A phenylalanine at the very tip of the target chain marks one end of this binding site. The target is a type II RES/Xre toxin-antitoxin system antitoxin from Acidobacteriaceae, and the binder is an 89-residue minibinder. All structures and outcomes here are computed, with nothing measured in the laboratory.

Target sequence: MSSATTASTAHASENFAYDWKAVEKGIPLSALEKFSAYSDISMKELLEVVIPPRTLKHRRERKEPLSLDESDRLARVARIYELAVRVYGDRDDGREWLTGPKKRFEGRTALSMLRSESGQRVVEEFLYQIDEGVFA

Starting binder: MSELEIARALYKKLKAEFEALAKQAEKATNPEQAEAVKKQLRPVYKFAMKSFYKLEDKFDDDNKSAQKVAQMRDDLYKRAEAIVKRLNQ

Predicted complex (target, then binder):
Amino acid sequence: MSSATTASTAHASENFAYDWKAVEKGIPLSALEKFSAYSDISMKELLEVVIPPRTLKHRRERKEPLSLDESDRLARVARIYELAVRVYGDRDDGREWLTGPKKRFEGRTALSMLRSESGQRVVEEFLYQIDEGVFA
Amino acid sequence: MSELEIARALYKKLKAEFEALAKQAEKATNPEQAEAVKKQLRPVYKFAMKSFYKLEDKFDDDNKSAQKVAQMRDDLYKRAEAIVKRLNQ
Repeated sequence: MSSATTASTAHASENFAYDWKAVEKGIPLSALEKFSAYSDISMKELLEVVIPPRTLKHRRERKEPLSLDESDRLARVARIYELAVRVYGDRDDGREWLTGPKKRFEGRTALSMLRSESGQRVVEEFLYQIDEGVFA
Repeated sequence: MSELEIARALYKKLKAEFEALAKQAEKATNPEQAEAVKKQLRPVYKFAMKSFYKLEDKFDDDNKSAQKVAQMRDDLYKRAEAIVKRLNQ
């Protein structure tokens, strides 16, 4: 039985808007699976950026939320996902761009660049160049 | 058709579209007309950038072809930039 979840376009961007308070508090572990289902970014891909699988297992056993740094990385992924969707026009094209290898990132995916703030800035600048570039 | 041939065909089409928009920009004499041209330019510019960055990524093993595609992309970018600069005068 397959779950073909087509997210509503009405409030998709607001479902995963994590502000500084949510990050400081620690985002619940369930948000990983919820975001994966929402974005169609696999758990494997998310965990490579947000939290190692072994660490996730430990947190589940101790019933702990994501750490500050892990929460920040998930918030970063969610924010950039929505930007990519806005720039590329729909969720499938945004996801495909985010998860595909890029020559400009030396073979890395844009998603993998989000492990650091500096990588995020590079990804954001590229997306803004496509979207606004000459109109800024 | 090879990926480079696809890029060249798309480049010719988009170059013609930017040339037509540049002519419209020359005729714009007030802010309302300038904004109308910008509104037409935005989707063409966005499509051009998205398309050419995607094409460029297909040539990871062929730096010569990637450079040619990047040159086409850079030319399209510069054409759009010139149009916007004229409209902002």

The binder's second helix initially runs from target Phe135 past Asp131, Ile130 and Tyr88 to Arg104. The following loop reaches target Lys103, and the third helix covers Val134. Every change is made in the binder, on the best design so far.

## Mutant 1

Q: Should L41Y with E56D be a priority to make?

A: No, predicted binding falls sharply. Binder Leu41 rests against target Phe135, while binder Glu56 has no steady contact. The mutant cannot be placed reliably, so crowding by the larger tyrosine is only a guess.

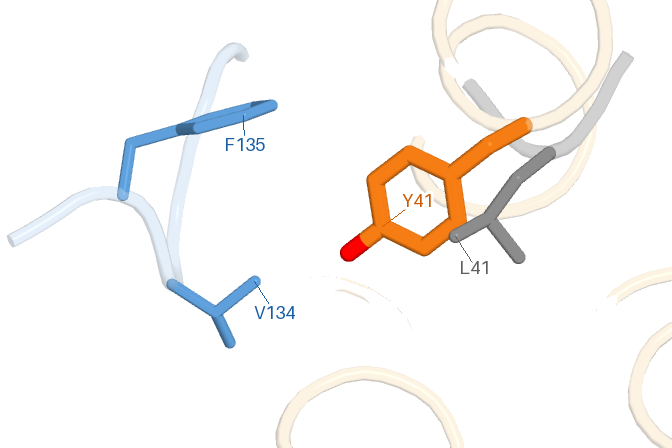
L41Y beside target Val134 and Phe135, with the old side chain gray, the new one orange and target residues blue. Dashes in these pictures mark polar contacts in a single prediction; the description keeps to bonds found in a majority of the models.

## Mutant 2

Q: Does R42W with K50S count as a gain of binding?

A: No, it is predicted to lose binding. Binder Trp42 keeps arginine's contact with target Phe135 and adds a hydrogen bond to the Asp131 backbone. Binder Ser50 still touches target Tyr88 but no longer reaches Ile130, a loss of packing that may outweigh the gain.

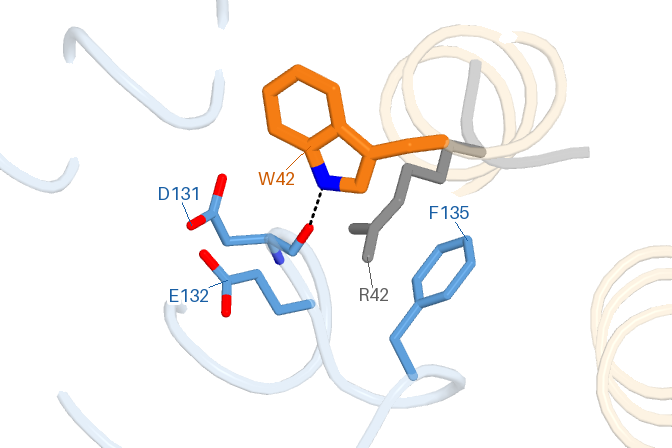
R42W with target Asp131, Glu132 and Phe135.

## Mutant 3

Q: Would adopting A66L and E81F improve on the best design so far?

A: No, it is a predicted setback. Binder Phe81 lies against target Val134, as the glutamate does. Binder position 66 loses its faint touch on target Lys103, and binder Asn63 loses its hydrogen bond to that lysine, possibly loosening this end.

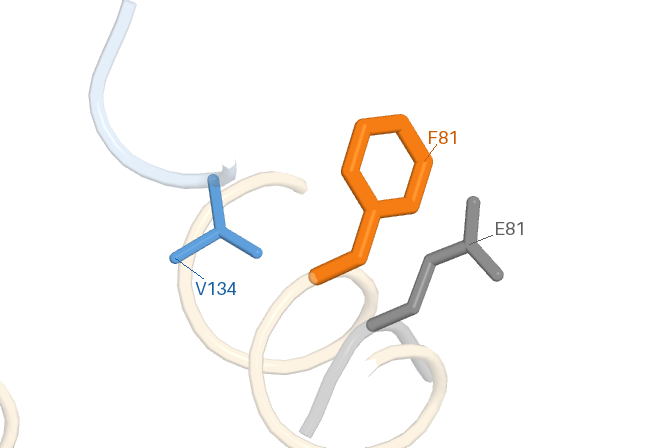
E81F beside target Val134.

## Mutant 4

Q: How would you characterise the outcome of K46I with Y53E?

A: Predicted binding is about unchanged, and neither change is kept. Binder Ile46 gives up lysine's salt bridge to target Asp131, but binder Arg42 takes it over. Binder Glu53 trades tyrosine's packing against target Phe126 and Ile130 for a salt bridge to Arg104 and a hydrogen bond to Trp97. Gains and losses appear to cancel.

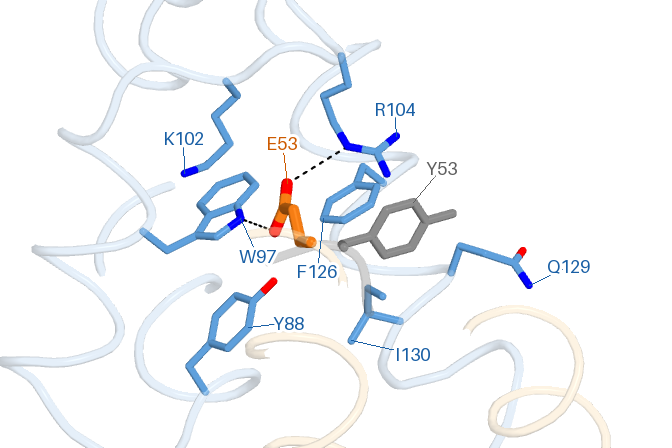
Y53E among target Trp97, Lys102, Arg104, Phe126 and Ile130.

## Mutant 5

Q: What do you predict for target engagement with D57K and A80W?

A: Much weaker engagement is expected, and no dependable complex emerges. Binder Asp57 pairs with target Arg104, which a lysine could repel. Binder Ala80 sits against target Val134, where tryptophan may not fit. Either change could be responsible.

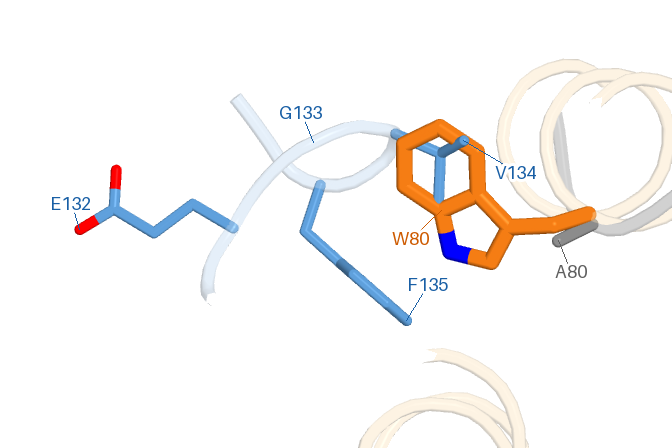
A80W, laid onto the earlier design's pose, near target Glu132, Gly133, Val134 and Phe135.

## Mutant 6

Q: How would L41A and N63D change engagement?

A: They leave modelled engagement about the same, so the starting design stays. Binder Ala41 still touches target Phe135 despite its smaller size. Binder Asp63 turns a hydrogen bond with target Lys103 into a salt bridge, while binder Lys38 loses contact with target Phe135.

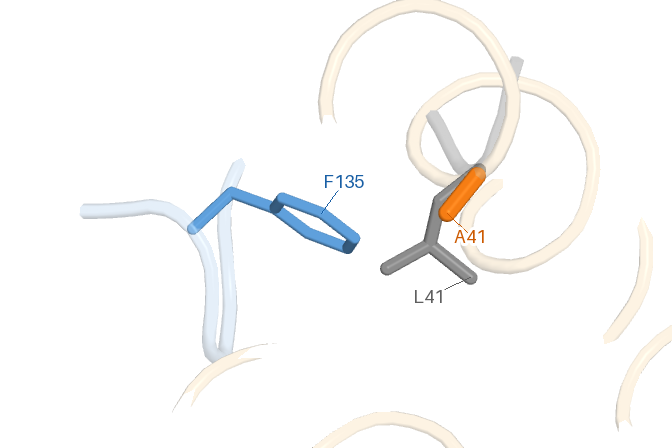
L41A beside target Phe135.

## Mutant 7

Q: Does R42L with Y53M deserve priority?

A: No, computed binding drops steeply. Binder Arg42 lies against target Phe135, and binder Tyr53 against target Arg104, Phe126 and Ile130. The mutant has no trustworthy placement. Both replacements lack strong hydrogen-bonding groups, which may matter even at positions that seem only to pack.

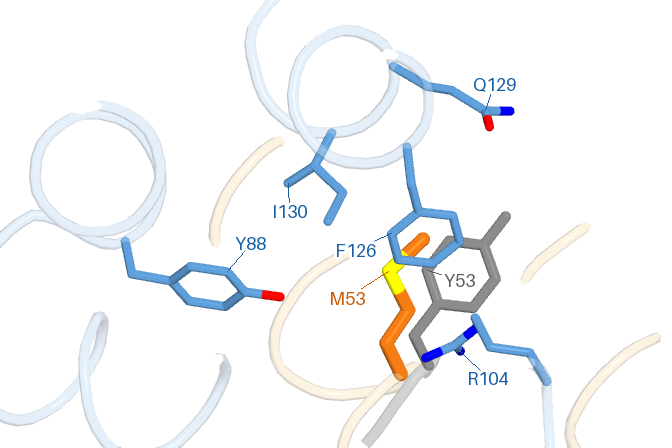
Y53M among target Tyr88, Arg104, Phe126 and Ile130.

## Mutant 8

Q: Is K38Y with A80W a gain-of-binding mutant?

A: No, the predicted loss is large, and the new contacts are uncertain. Beforehand, binder Lys38 touches target Phe135 and binder Ala80 touches target Val134. A second steep fall with Trp80 suggests limited room there, though it is not tested alone.

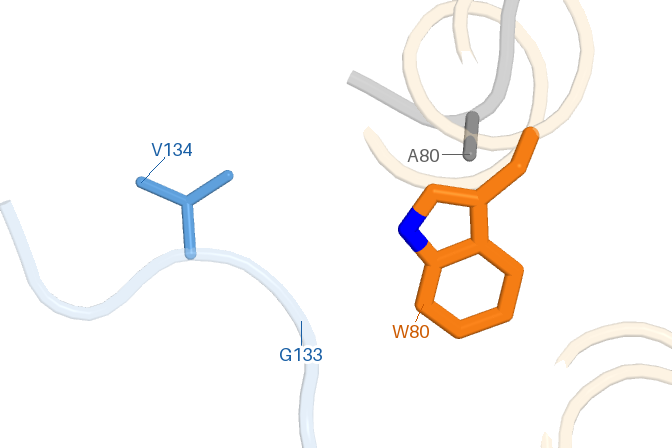
A80W beside target Gly133 and Val134.

## Mutant 9

Q: Would switching to K38E with N63F be an improvement?

A: No, modelled binding declines. Binder Glu38 keeps the contact with target Phe135 despite its reversed charge. The ring of binder Phe63 cannot replace asparagine's hydrogen bond to target Lys103 and finds no steady partner, which may contribute.

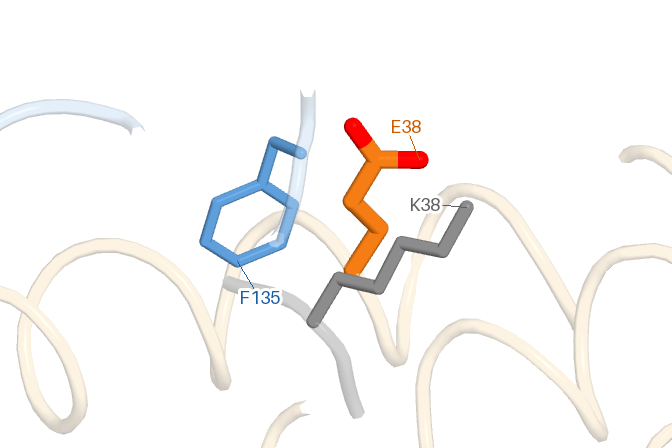
K38E beside target Phe135.

## Mutant 10

Q: How would you describe the outcome of L41A with K50M?

A: Predicted binding improves, and this becomes the best design so far. Binder Ala41 keeps target Phe135, while binder Met50 covers target Tyr88 and Ile130 as lysine does, but without a charge. Since L41A appears in the neutral mutant 6, methionine's fit to this nonpolar patch is a plausible cause, though not an isolated one.

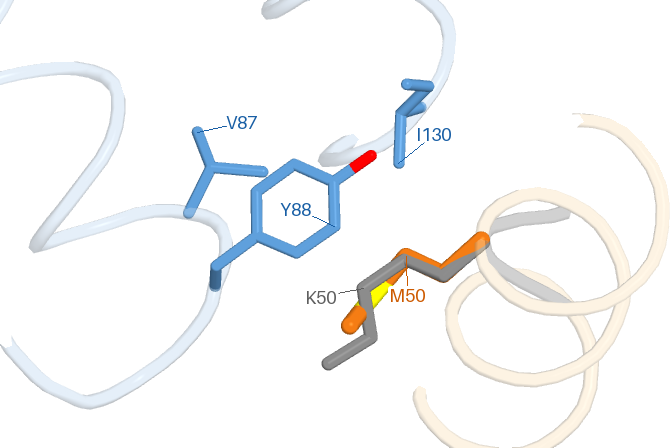
K50M with target Val87, Tyr88 and Ile130.

## Mutant 11

Q: What consequence do you expect from E56A and D57P?

A: Weaker engagement is predicted. Binder Glu56 grazes target Lys103, and binder Asp57 touches target Lys102 and hydrogen-bonds to the Lys103 backbone. Neither replacement holds a contact, and the binder loop loses its backbone bonds to that lysine. Proline may distort the end of the second helix.

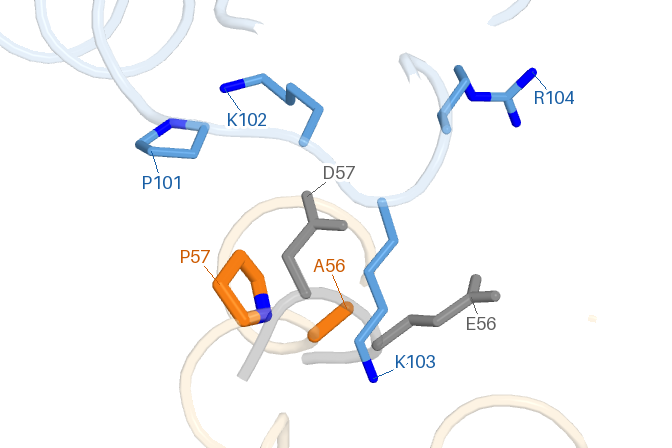
D57P and E56A near target Pro101, Lys102, Lys103 and Arg104.

## Mutant 12

Q: How would D60P and L87A affect engagement?

A: They greatly strengthen predicted engagement, and both are carried forward. Binder Pro60 keeps the backbone hydrogen bond to target Lys103, while binder position 87 has no steady contact before or after. New salt bridges join binder Asp61 to target Lys103 and binder Arg42 to target Asp131. Proline may stiffen the loop in a useful shape, but the changes cannot be separated.

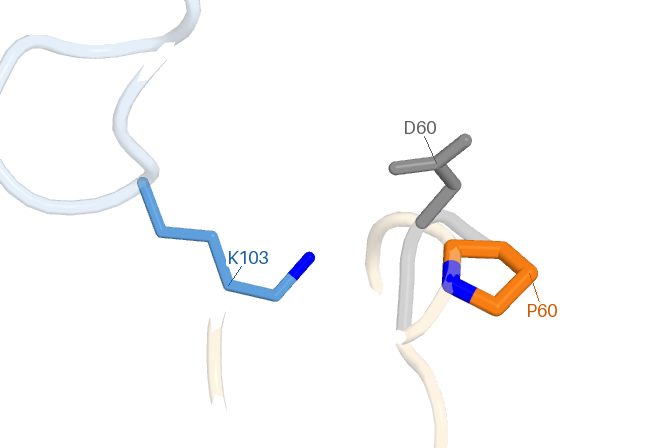
D60P beside target Lys103.

## Mutant 13

Q: Should A41L with E81R be prioritized?

A: No, predicted binding falls a long way. Binder positions 41 and 81 still touch target Phe135 and Val134 respectively, but binder Arg42 loses its salt bridge and hydrogen bond to target Asp131. The restored leucine or the reversed charge may shift how the target's tail sits.

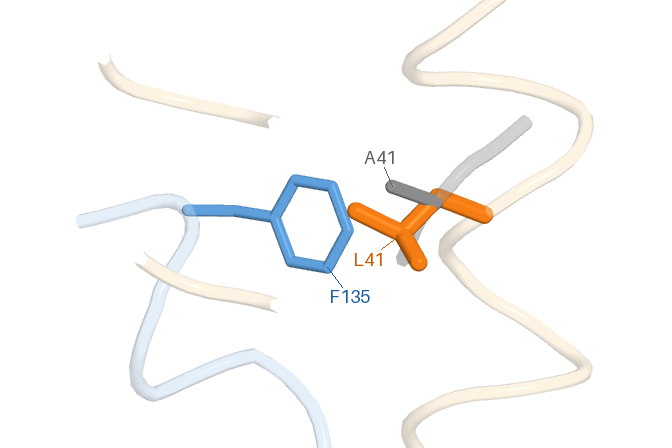
A41L beside target Phe135.

## Mutant 14

Q: Should E56Y with V84L be considered a gain of binding?

A: No, it loses binding in the prediction. Binder Tyr56 stays against target Lys103 and adds a backbone hydrogen bond. Binder Leu84, like valine, touches target Val134 and Phe135. However, binder Arg42 again lets go of target Asp131, perhaps because the larger leucine nudges the tail.

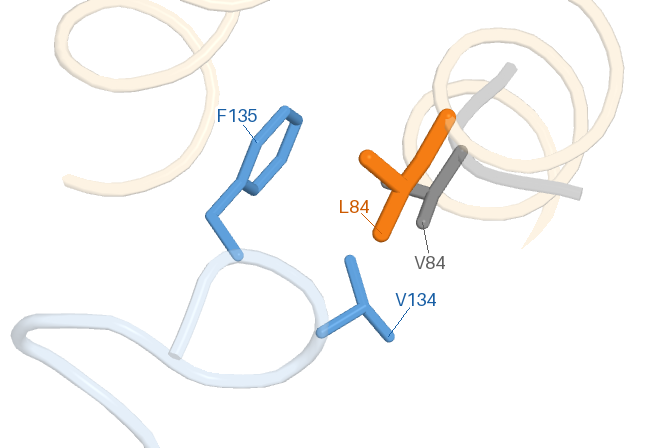
V84L with target Val134 and Phe135.

## Mutant 15

Q: Would adding F59L and A66V improve the best design so far?

A: Yes, it is a predicted improvement, and both changes stay. Binder Leu59 preserves the backbone hydrogen bond to target Lys103, and binder Val66 settles against that lysine, which alanine only brushes. The backbone of binder Glu56 gains a bond to it as Pro60 loses one. A snugger fit around the lysine may explain the gain.

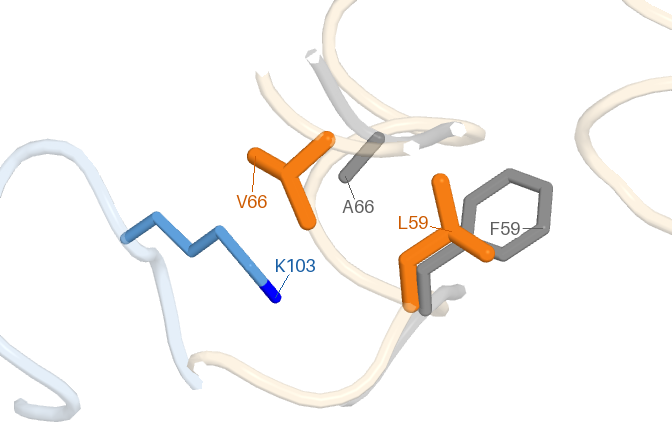
F59L and A66V around target Lys103.

## Mutant 16

Q: How would you characterise binding after V66I and A80R?

A: Predicted binding is severely impaired. Binder Ile66 still touches target Lys103. Binder Arg80 exchanges alanine's contact with target Phe135 for a hydrogen bond to the Glu132 backbone, and binder Lys38, Ala41 and Arg42 all lose the phenylalanine too. The long arginine probably displaces the tail.

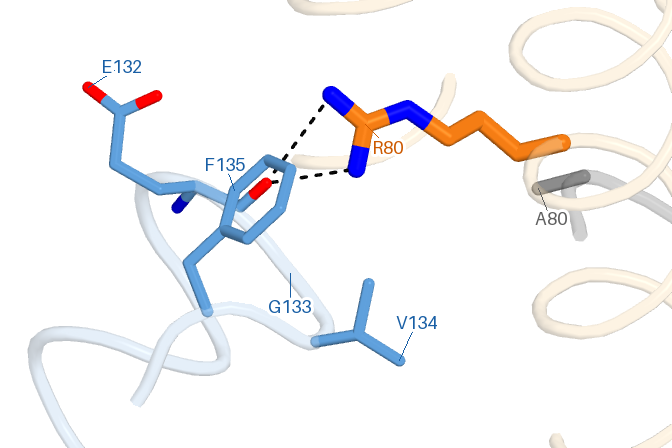
A80R near target Glu132, Gly133, Val134 and Phe135.

## What the predictions favor

The best design overall is mutant 15, which carries L41A, K50M, F59L, D60P, A66V and L87A. Its interface is modelled with confidence, and its predicted binding is far better than that of the starting design.

Final binder: MSELEIARALYKKLKAEFEALAKQAEKATNPEQAEAVKKQARPVYKFAMMSFYKLEDKLPDDNKSVQKVAQMRDDLYKRAEAIVKRANQ

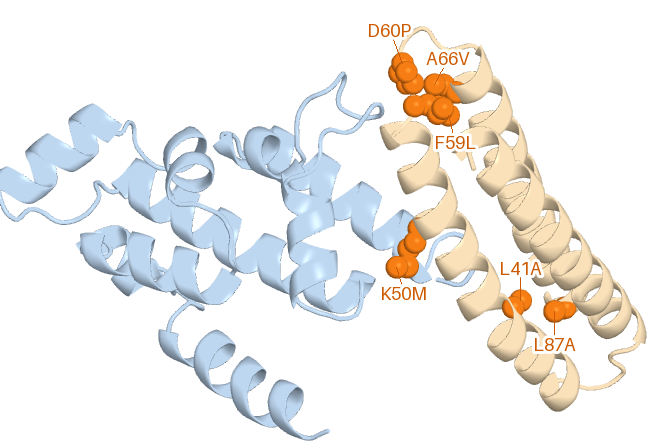
The final complex, with the target pale blue, the binder pale orange and side chains that differ from the start as orange spheres.

Around target Val134 and Phe135, the predictions favor a close cradle formed by binder Lys38, Ala41, Arg42, Tyr45, Tyr77, Ala80, Glu81 and Val84, with small side chains at 41, 80 and 84. In the middle, they favor positive binder residues at 42 and 46 facing target Asp131, and the nonpolar surfaces of binder Met49, Met50 and Tyr53 over target Tyr88, Phe126 and Ile130. Target Lys103 is best served by binder backbone hydrogen bonds, acidic Asp57 and Asp61, a loop containing Pro60, and compact Val66.

Because the changes come in pairs, the cautions are inferences: avoid bulky residues at binder positions 41 and 80, proline or lysine at 57, and changes that pull binder Arg42 away from target Asp131.